Nanobody design against translation initiation factor IF-1

The surface this nanobody covers on Roseibacillus persicicus translation initiation factor IF-1 is a set of beta strands and their adjoining loops, with polar and charged side chains among the hydrophobic ones. Structures and effects on binding alike are computed, not measured, and each outcome reflects how favorably a prediction model judges the interface.

Target: MPTEPIVTTATVTEERDERTVYLALRNGKITLGHLAKAGLPLRPQLKPGAEVQVEMTSFDFEKARIVAVLKEAETNS

Starting nanobody: QVQLQESGGGLVQAGGSLRLSCAASGTTLSIYSVGWYRQAPGKEREFVATIYRSGVITYADSVKGRFTISRDNAKNTVYLQMNSLKPEDTAVYYCAVSRPSRYSPTYEIYYWGQGTQVTVSS

Modelled complex:
């Protein structure tokens, strides 16, 4: 039976490296957001506060694939 | 060593407000993400709000719009302003500090505070 991805939203909390950032899910849990090769053009938009759409598996919530930026970071500080 | 001290808890009527404080000694809070958690009798500890060291803020759905987390770096203190309190908000509230784990995709909690009781009566 194939593993169906869960599509949800998350907020970038911190940058990590060229292909990964830390994400907060809406329940407060942290997951590692990563970019596939096709998603690398999104990397400049993944600043703290950005909202992203991610895909996750139902049995590995520690990693999430970033598939889109929904809102760019808006900072008030 | 690092100590976290919560204060500001107490008894309040439903619809009322309280402001909790989490003051740190032995470290600078700005290098951590600081979160508030709560635990009611017989329940598991649950997430309430976090202010990340990046400045990003997240809330649990159950408190969004009623609670506000903030940070005062000059006082080395994080606050939780709690408005429109409900009896279901009754719990011991804890602050905790965390940082990203180098070896896992999550944050590690390094220190917990001792807790402050919040009781909301109808």
């Amino acid at each position: 039976m194939p593993t169906e991805p869960i599509v949800t939203t998350a907020t970038v909390t911190e940058e990590r490296d060229e292909r990964t950032v830390y994400l907060a899910l809406r329940n407060g849990k942290i997951t590692l957001g990563h970019l596939a090769k096709a998603g690398l053009p999104l990397r400049p938009q993944l600043k703290p506060g950005a909202e992203v759409q991610v895909e996750m598996t139902s049995f590995d919530f520690e990693k999430a694939r970033i598939v889109a930026v929904l809102k760019e970071a808006e900072t008030n500080s | 060593q690092v100590q976290l001290q919560e204060s500001g808890g107490g008894l309040v009527q439903a619809g009322g407000s309280l402001r909790l404080s989490c003051a740190a000694s032995g470290t600078t809070l700005s290098i951590y993400s600081v979160g508030w958690y709560r635990q009611a009798p017989g329940k598991e500890r649950e997430f309430v709000a976090t202010i990340y060291r990046s400045g990003v803020i997240t809330y649990a759905d159950s408190v969004k719009g009623r609670f506000t987390i903030s940070r005062d770096n000059a006082k080395n203190t994080v606050y939780l302003q709690m408005n429109s309190l409900k009896p279901e908000d009754t719990a011991v509230y804890y602050c905790a500090v965390s940082r990203p784990s180098r070896y896992s995709p999550t944050y590690e909690i390094y220190y917990w505070g001792q807790g402050t009781q919040v009781t909301v009566s109808s």

Numbering is sequential along each chain, not an antibody scheme. The binder's CDR2 lies over target Thr13, Glu14, Ile30 and Pro48, while CDR3 also reaches Tyr22, Leu32 and Glu62. In the framework, Phe47 rests on target Asn27 and Gly28, and Asp61 pairs with target Arg26. Each trial mutates the incumbent, the best design so far, and is compared with it.

Trial 1. Binder Ser54 to Ala comes with Tyr103 to Gly. Ser54, in CDR2, hydrogen-bonds to the target's Thr13 backbone and touches Pro48; Tyr103, in CDR3, has no steady contact. Predicted affinity is essentially unchanged, and the incumbent stays. Ala54 keeps Pro48 but loses the hydrogen bond, and binder Val56 leaves Thr13, so neither interaction seems essential.

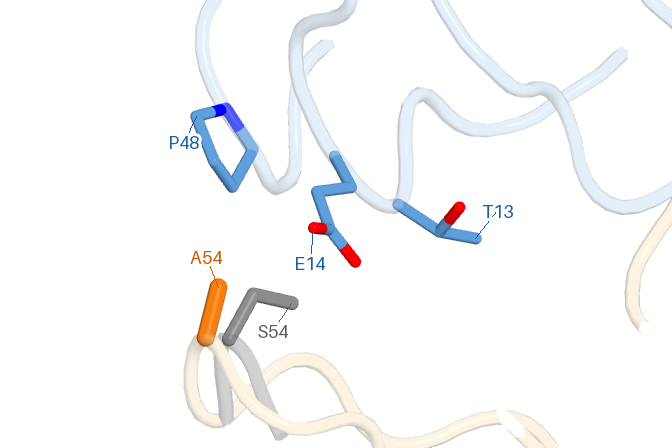
Ser54 to Ala near target Thr13, Glu14 and Pro48, with the old side chain gray, the new one orange and target residues blue. Dashes in these pictures mark polar contacts in a single prediction; the text counts only contacts that most of the models share.

Trial 2. Binder Arg53 to Tyr and Ser54 to Met replace the salt bridge to target Glu14 and the serine beside Thr13 and Pro48. The variant is predicted to bind far more weakly and is dropped. No reliable pose emerges. Lost charge pairing, crowding by methionine, or both could be responsible.

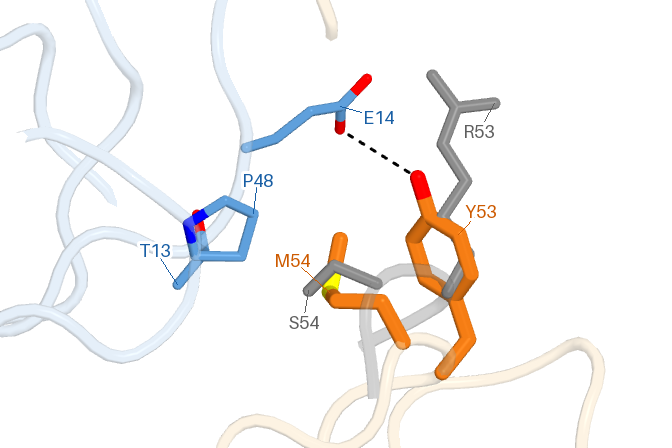
Arg53 to Tyr and Ser54 to Met, with target Thr13, Glu14 and Pro48.

Trial 3. In CDR2, Tyr52 to Glu accompanies Val56 to Met. Tyr52 lies against target Thr13 and Ile30, and Val56 against Thr13 and Pro48. The pair is expected to reduce affinity sharply, and the binder cannot be placed with confidence. A carboxylate probably suits this partly hydrophobic patch poorly, though the longer methionine may contribute.

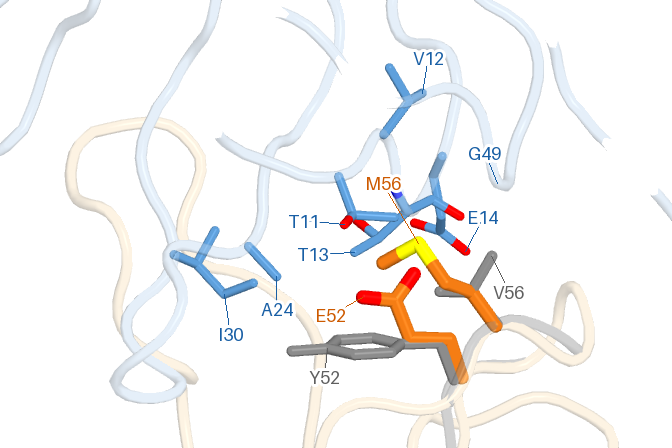
Tyr52 to Glu and Val56 to Met, overlaid on the earlier pose near target Thr13, Ile30 and Gly49.

Trial 4. The sole mutation is Pro100 to Arg, where CDR3 rests on target Tyr22. Much weaker binding is predicted, with no dependable pose. Proline's compact ring may both fit against the tyrosine and hold the loop in shape, which a long, flexible side chain would not do.

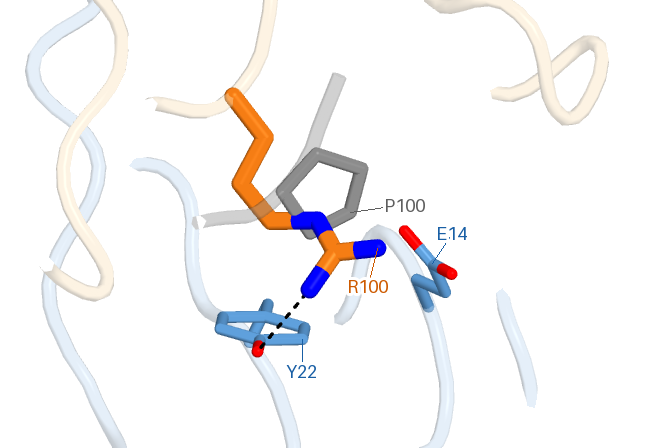
Pro100 to Arg beside target Glu14 and Tyr22.

Trial 5. Tyr52 to Glu returns, now with Ser101 to Arg in CDR3. The tyrosine covers target Thr13 and Ile30, while the serine only grazes Tyr22. Again the binder is predicted to bind far more weakly, and its position is uncertain. Glu52 is the common factor with trial 3, which casts suspicion on it without clearing Arg101.

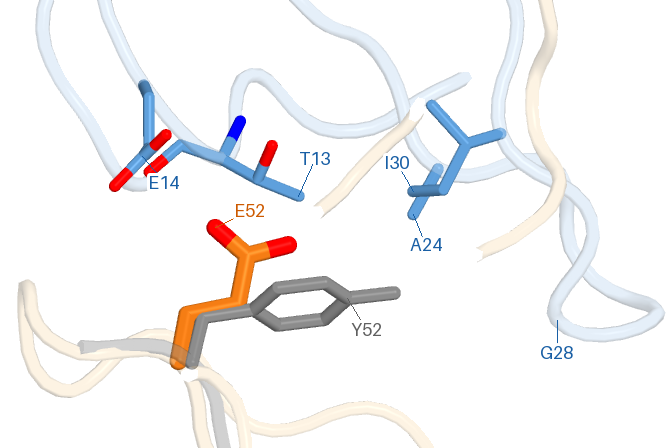
Tyr52 to Glu, superimposed on the earlier pose with target Thr13, Ala24 and Ile30.

Trial 6. Binder Tyr52 to Phe is paired with Tyr107 to Trp. Besides Tyr52's contacts with target Thr13 and Ile30, this affects Tyr107 in CDR3, which hydrogen-bonds to Thr13 and Glu14 and lies against Tyr22 and Ile30. The variant is predicted to bind more tightly and becomes the incumbent. Phe52 adds target Ala24 to its contacts; Trp107 keeps Tyr22 and Ile30 but loses the hydrogen bonds. Better nonpolar packing may outweigh that loss, although neither mutation can be credited alone.

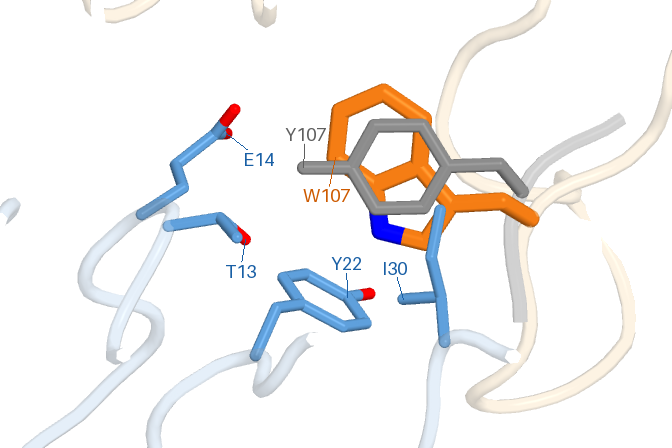
Tyr107 to Trp among target Thr13, Glu14, Tyr22 and Ile30.

Trial 7. Thr106 to Trp enlarges a CDR3 residue that just brushes target Glu62. This is expected to enhance affinity, and it is carried forward. Trp106 packs against target Leu32, Glu62 and Lys63. The broad indole probably covers the leucine and the aliphatic stems of the charged residues, a surface largely beyond threonine's reach.

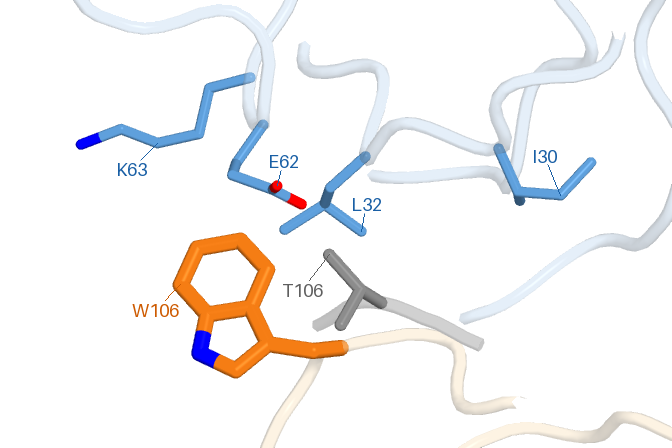
Thr106 to Trp with target Ile30, Leu32, Glu62 and Lys63.

Trial 8. Binder Ser54 to Asn and Pro100 to Lys alter the contacts with target Thr13 and Pro48, and with Tyr22, respectively. Predicted binding is far weaker, and no pose is convincing. Lysine may repeat arginine's problem at position 100, which leaves the asparagine's effect unknown.

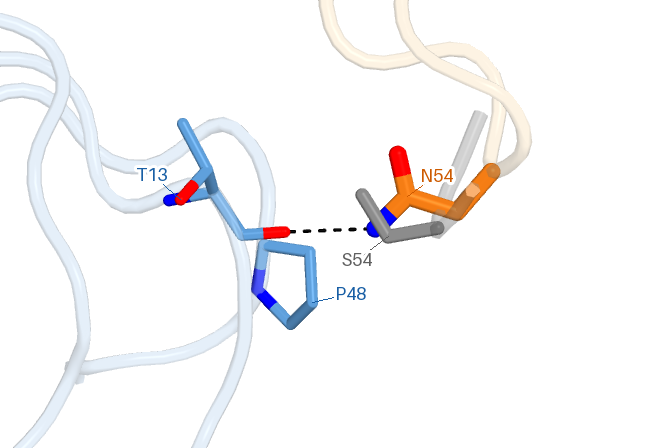
Ser54 to Asn next to target Thr13 and Pro48.

Trial 9. Ile31 to Ser in CDR1 joins Tyr110 to Leu in CDR3; neither original residue touches the target consistently. The variant is predicted to bind about as well as the incumbent, which is retained. The replacements make no steady contact either, a plausible reason for the indifference.

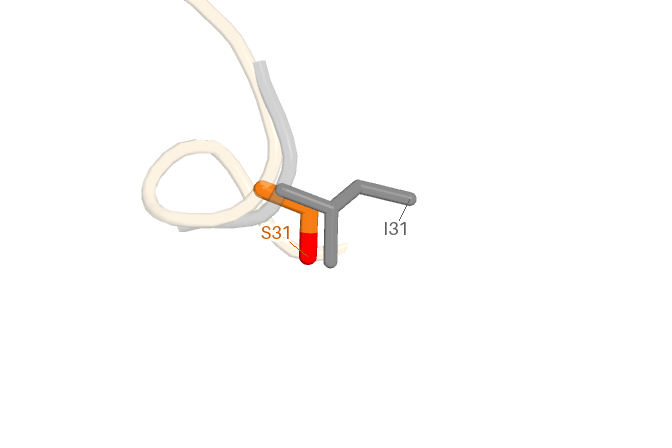
Ile31 to Ser, with no target residue near enough to draw.

Trial 10. Binder Arg53 to Ile removes the partner of target Glu14, while Ile109 to Tyr changes a CDR3 residue with no steady contact. Together they are expected to reduce affinity and are set aside. Ile53 and Ser54 now form backbone hydrogen bonds with Glu14, Phe52 loses target Ala24, and Tyr109 makes no lasting contact. The new bonds probably fail to compensate for the salt bridge.

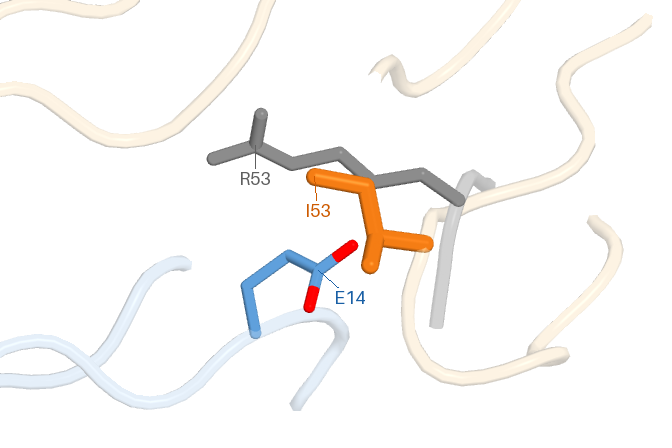
Arg53 to Ile beside target Glu14.

Trial 11. Val56 to Leu comes with Pro105 to Ser. Val56 touches target Thr13 and Pro48, and in this incumbent CDR3's Pro105 rests on Leu32 and makes a backbone hydrogen bond with Tyr22. The result is predicted to bind much more weakly, without a trustworthy pose. Serine may loosen the loop, or leucine may fit poorly in valine's place.

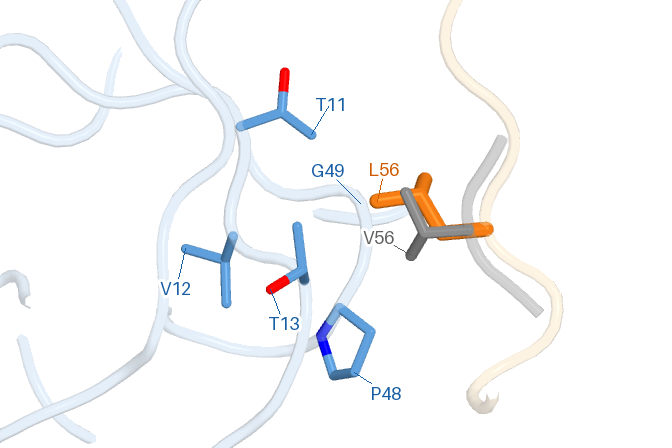
Val56 to Leu near target Val12, Thr13, Pro48 and Gly49.

Trial 12. Pro100 to Trp and Trp107 to Thr change two binder residues lying on target Tyr22, the latter also covering Ile30. A steep fall in affinity is expected, and the binder has no well-defined placement. Threonine likely leaves the patch uncovered, while tryptophan may be another residue too large or too unconstrained for position 100.

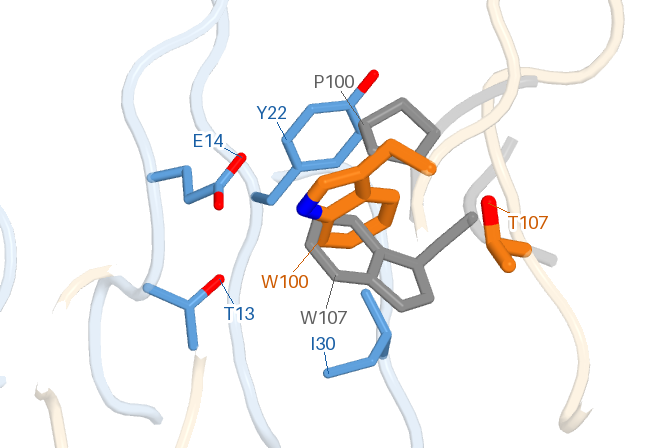
Pro100 to Trp and Trp107 to Thr, with target Glu14, Tyr22 and Ile30.

Trial 13. Ile109 to Tyr and Tyr110 to Leu, each seen with another partner, are combined at CDR3 positions lacking steady contacts. This design is predicted to bind more tightly and takes over as incumbent. Tyr109 skims target Gly28 and Ile30, Leu110 has no regular contact, and binder Pro100 gains packing on Glu14. These small changes do not fully explain the result, though the loop may settle differently. Tyr109's presence here also points toward Ile53 as the liability in trial 10.

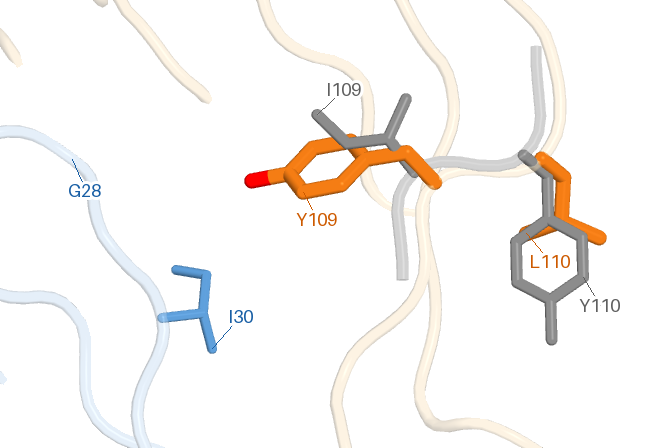
Ile109 to Tyr and Tyr110 to Leu, with target Gly28 and Ile30.

Trial 14. Binder Ser54 to Asp is tested with Pro105 to Leu. The serine bonds to the target's Thr13 backbone and touches Pro48, and the proline retains its backbone bond with Tyr22. Far weaker binding is predicted, with no credible pose. Aspartate could be repelled by target Glu14, and losing proline could disturb CDR3.

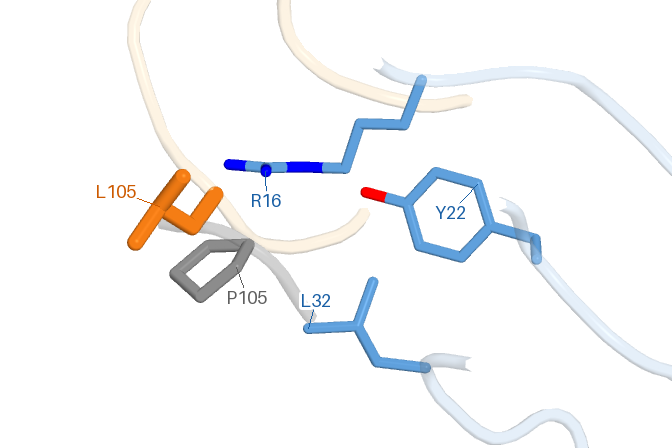
Pro105 to Leu, laid onto the earlier pose beside target Arg16, Tyr22 and Leu32.

Trial 15. Phe52 to Ile and Val56 to Asn replace the binder's ring on target Thr13, Ala24 and Ile30 and a valine now touching only Pro48. They are expected to reduce affinity greatly, and the pose is unresolved. Isoleucine may lack the ring's flat reach, and polar asparagine may be a poor neighbor for proline.

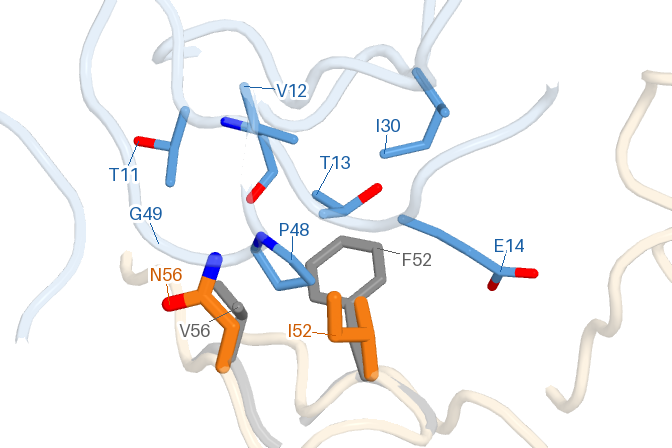
Phe52 to Ile and Val56 to Asn, overlaid on the earlier pose near target Thr13, Ile30 and Pro48.

Trial 16. Binder Val56 to Tyr, beside target Pro48, accompanies Trp107 to Ile, over Tyr22 and Ile30. The variant is predicted to bind far more weakly and finds no reliable placement. As in trial 12, losing the aromatic at 107 is a plausible cause, but Tyr56 might also crowd the target.

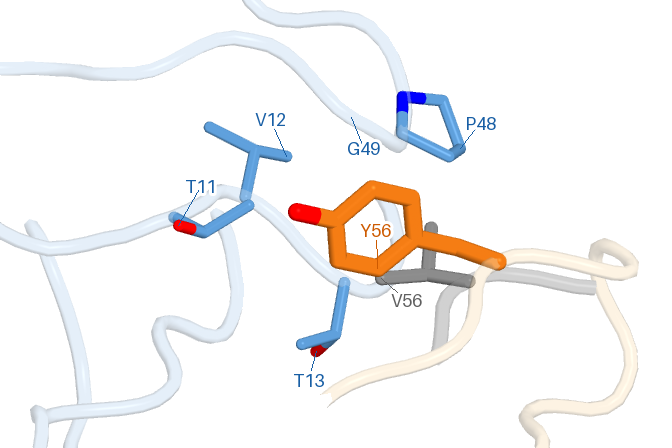
Val56 to Tyr near target Thr11, Thr13, Pro48 and Gly49.

Trial 17. Phe52 to Asn alone changes the residue covering target Thr13, Ala24 and Ile30. It is expected to reduce affinity severely, and no confident structure results. A small amide probably cannot replace the ring's packing, consistent with every nonaromatic variant at this position.

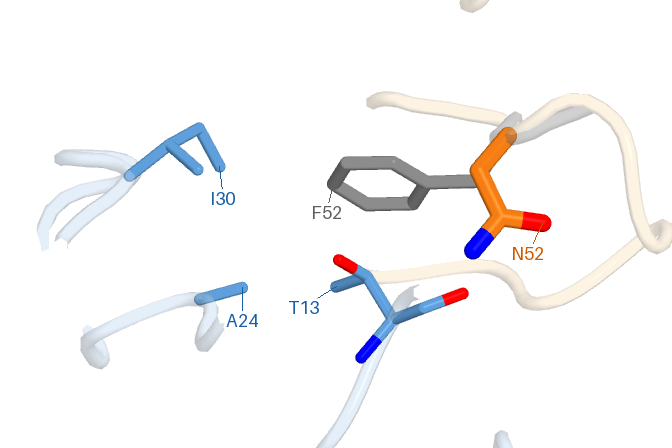
Phe52 to Asn, superimposed on the earlier pose with target Thr13, Ala24 and Ile30.

The best design is that of trial 13, carrying Tyr52 to Phe, Thr106 to Trp, Tyr107 to Trp, Ile109 to Tyr and Tyr110 to Leu. It is predicted to bind far more tightly than the starting nanobody, though its modelled interface is only moderately confident.

Final nanobody: QVQLQESGGGLVQAGGSLRLSCAASGTTLSIYSVGWYRQAPGKEREFVATIFRSGVITYADSVKGRFTISRDNAKNTVYLQMNSLKPEDTAVYYCAVSRPSRYSPWWEYLYWGQGTQVTVSS

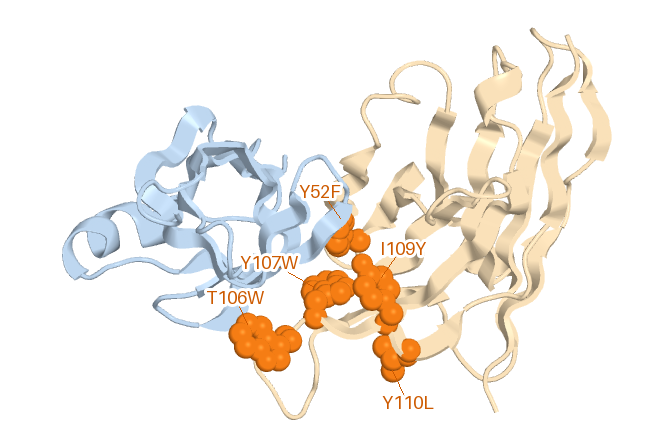
The final complex, with the target pale blue, the binder pale orange and side chains that differ from the start as orange spheres.

The predictions favor aromatic cover across this target's strands: binder Phe52 on Thr13, Ala24 and Ile30, Trp107 on Tyr22 and Ile30, and Trp106 on Leu32, Glu62 and Lys63. Of these, only the gain from Trp106 is isolated. They also favor Arg53 opposite target Glu14, Pro100 and Pro105 by Tyr22, and the Tyr109 and Leu110 pair, with framework Phe47 still resting on Asn27 and Gly28. Beside target Pro48, the models favor a small residue at binder position 54 and valine at 56.

The clearest things to avoid are asparagine at 52 and arginine at 100. Other nonaromatic residues at 52 or 107, larger ones at 54 or 56, and any loss of Arg53 or either proline also look unfavorable, though that evidence comes from paired mutations.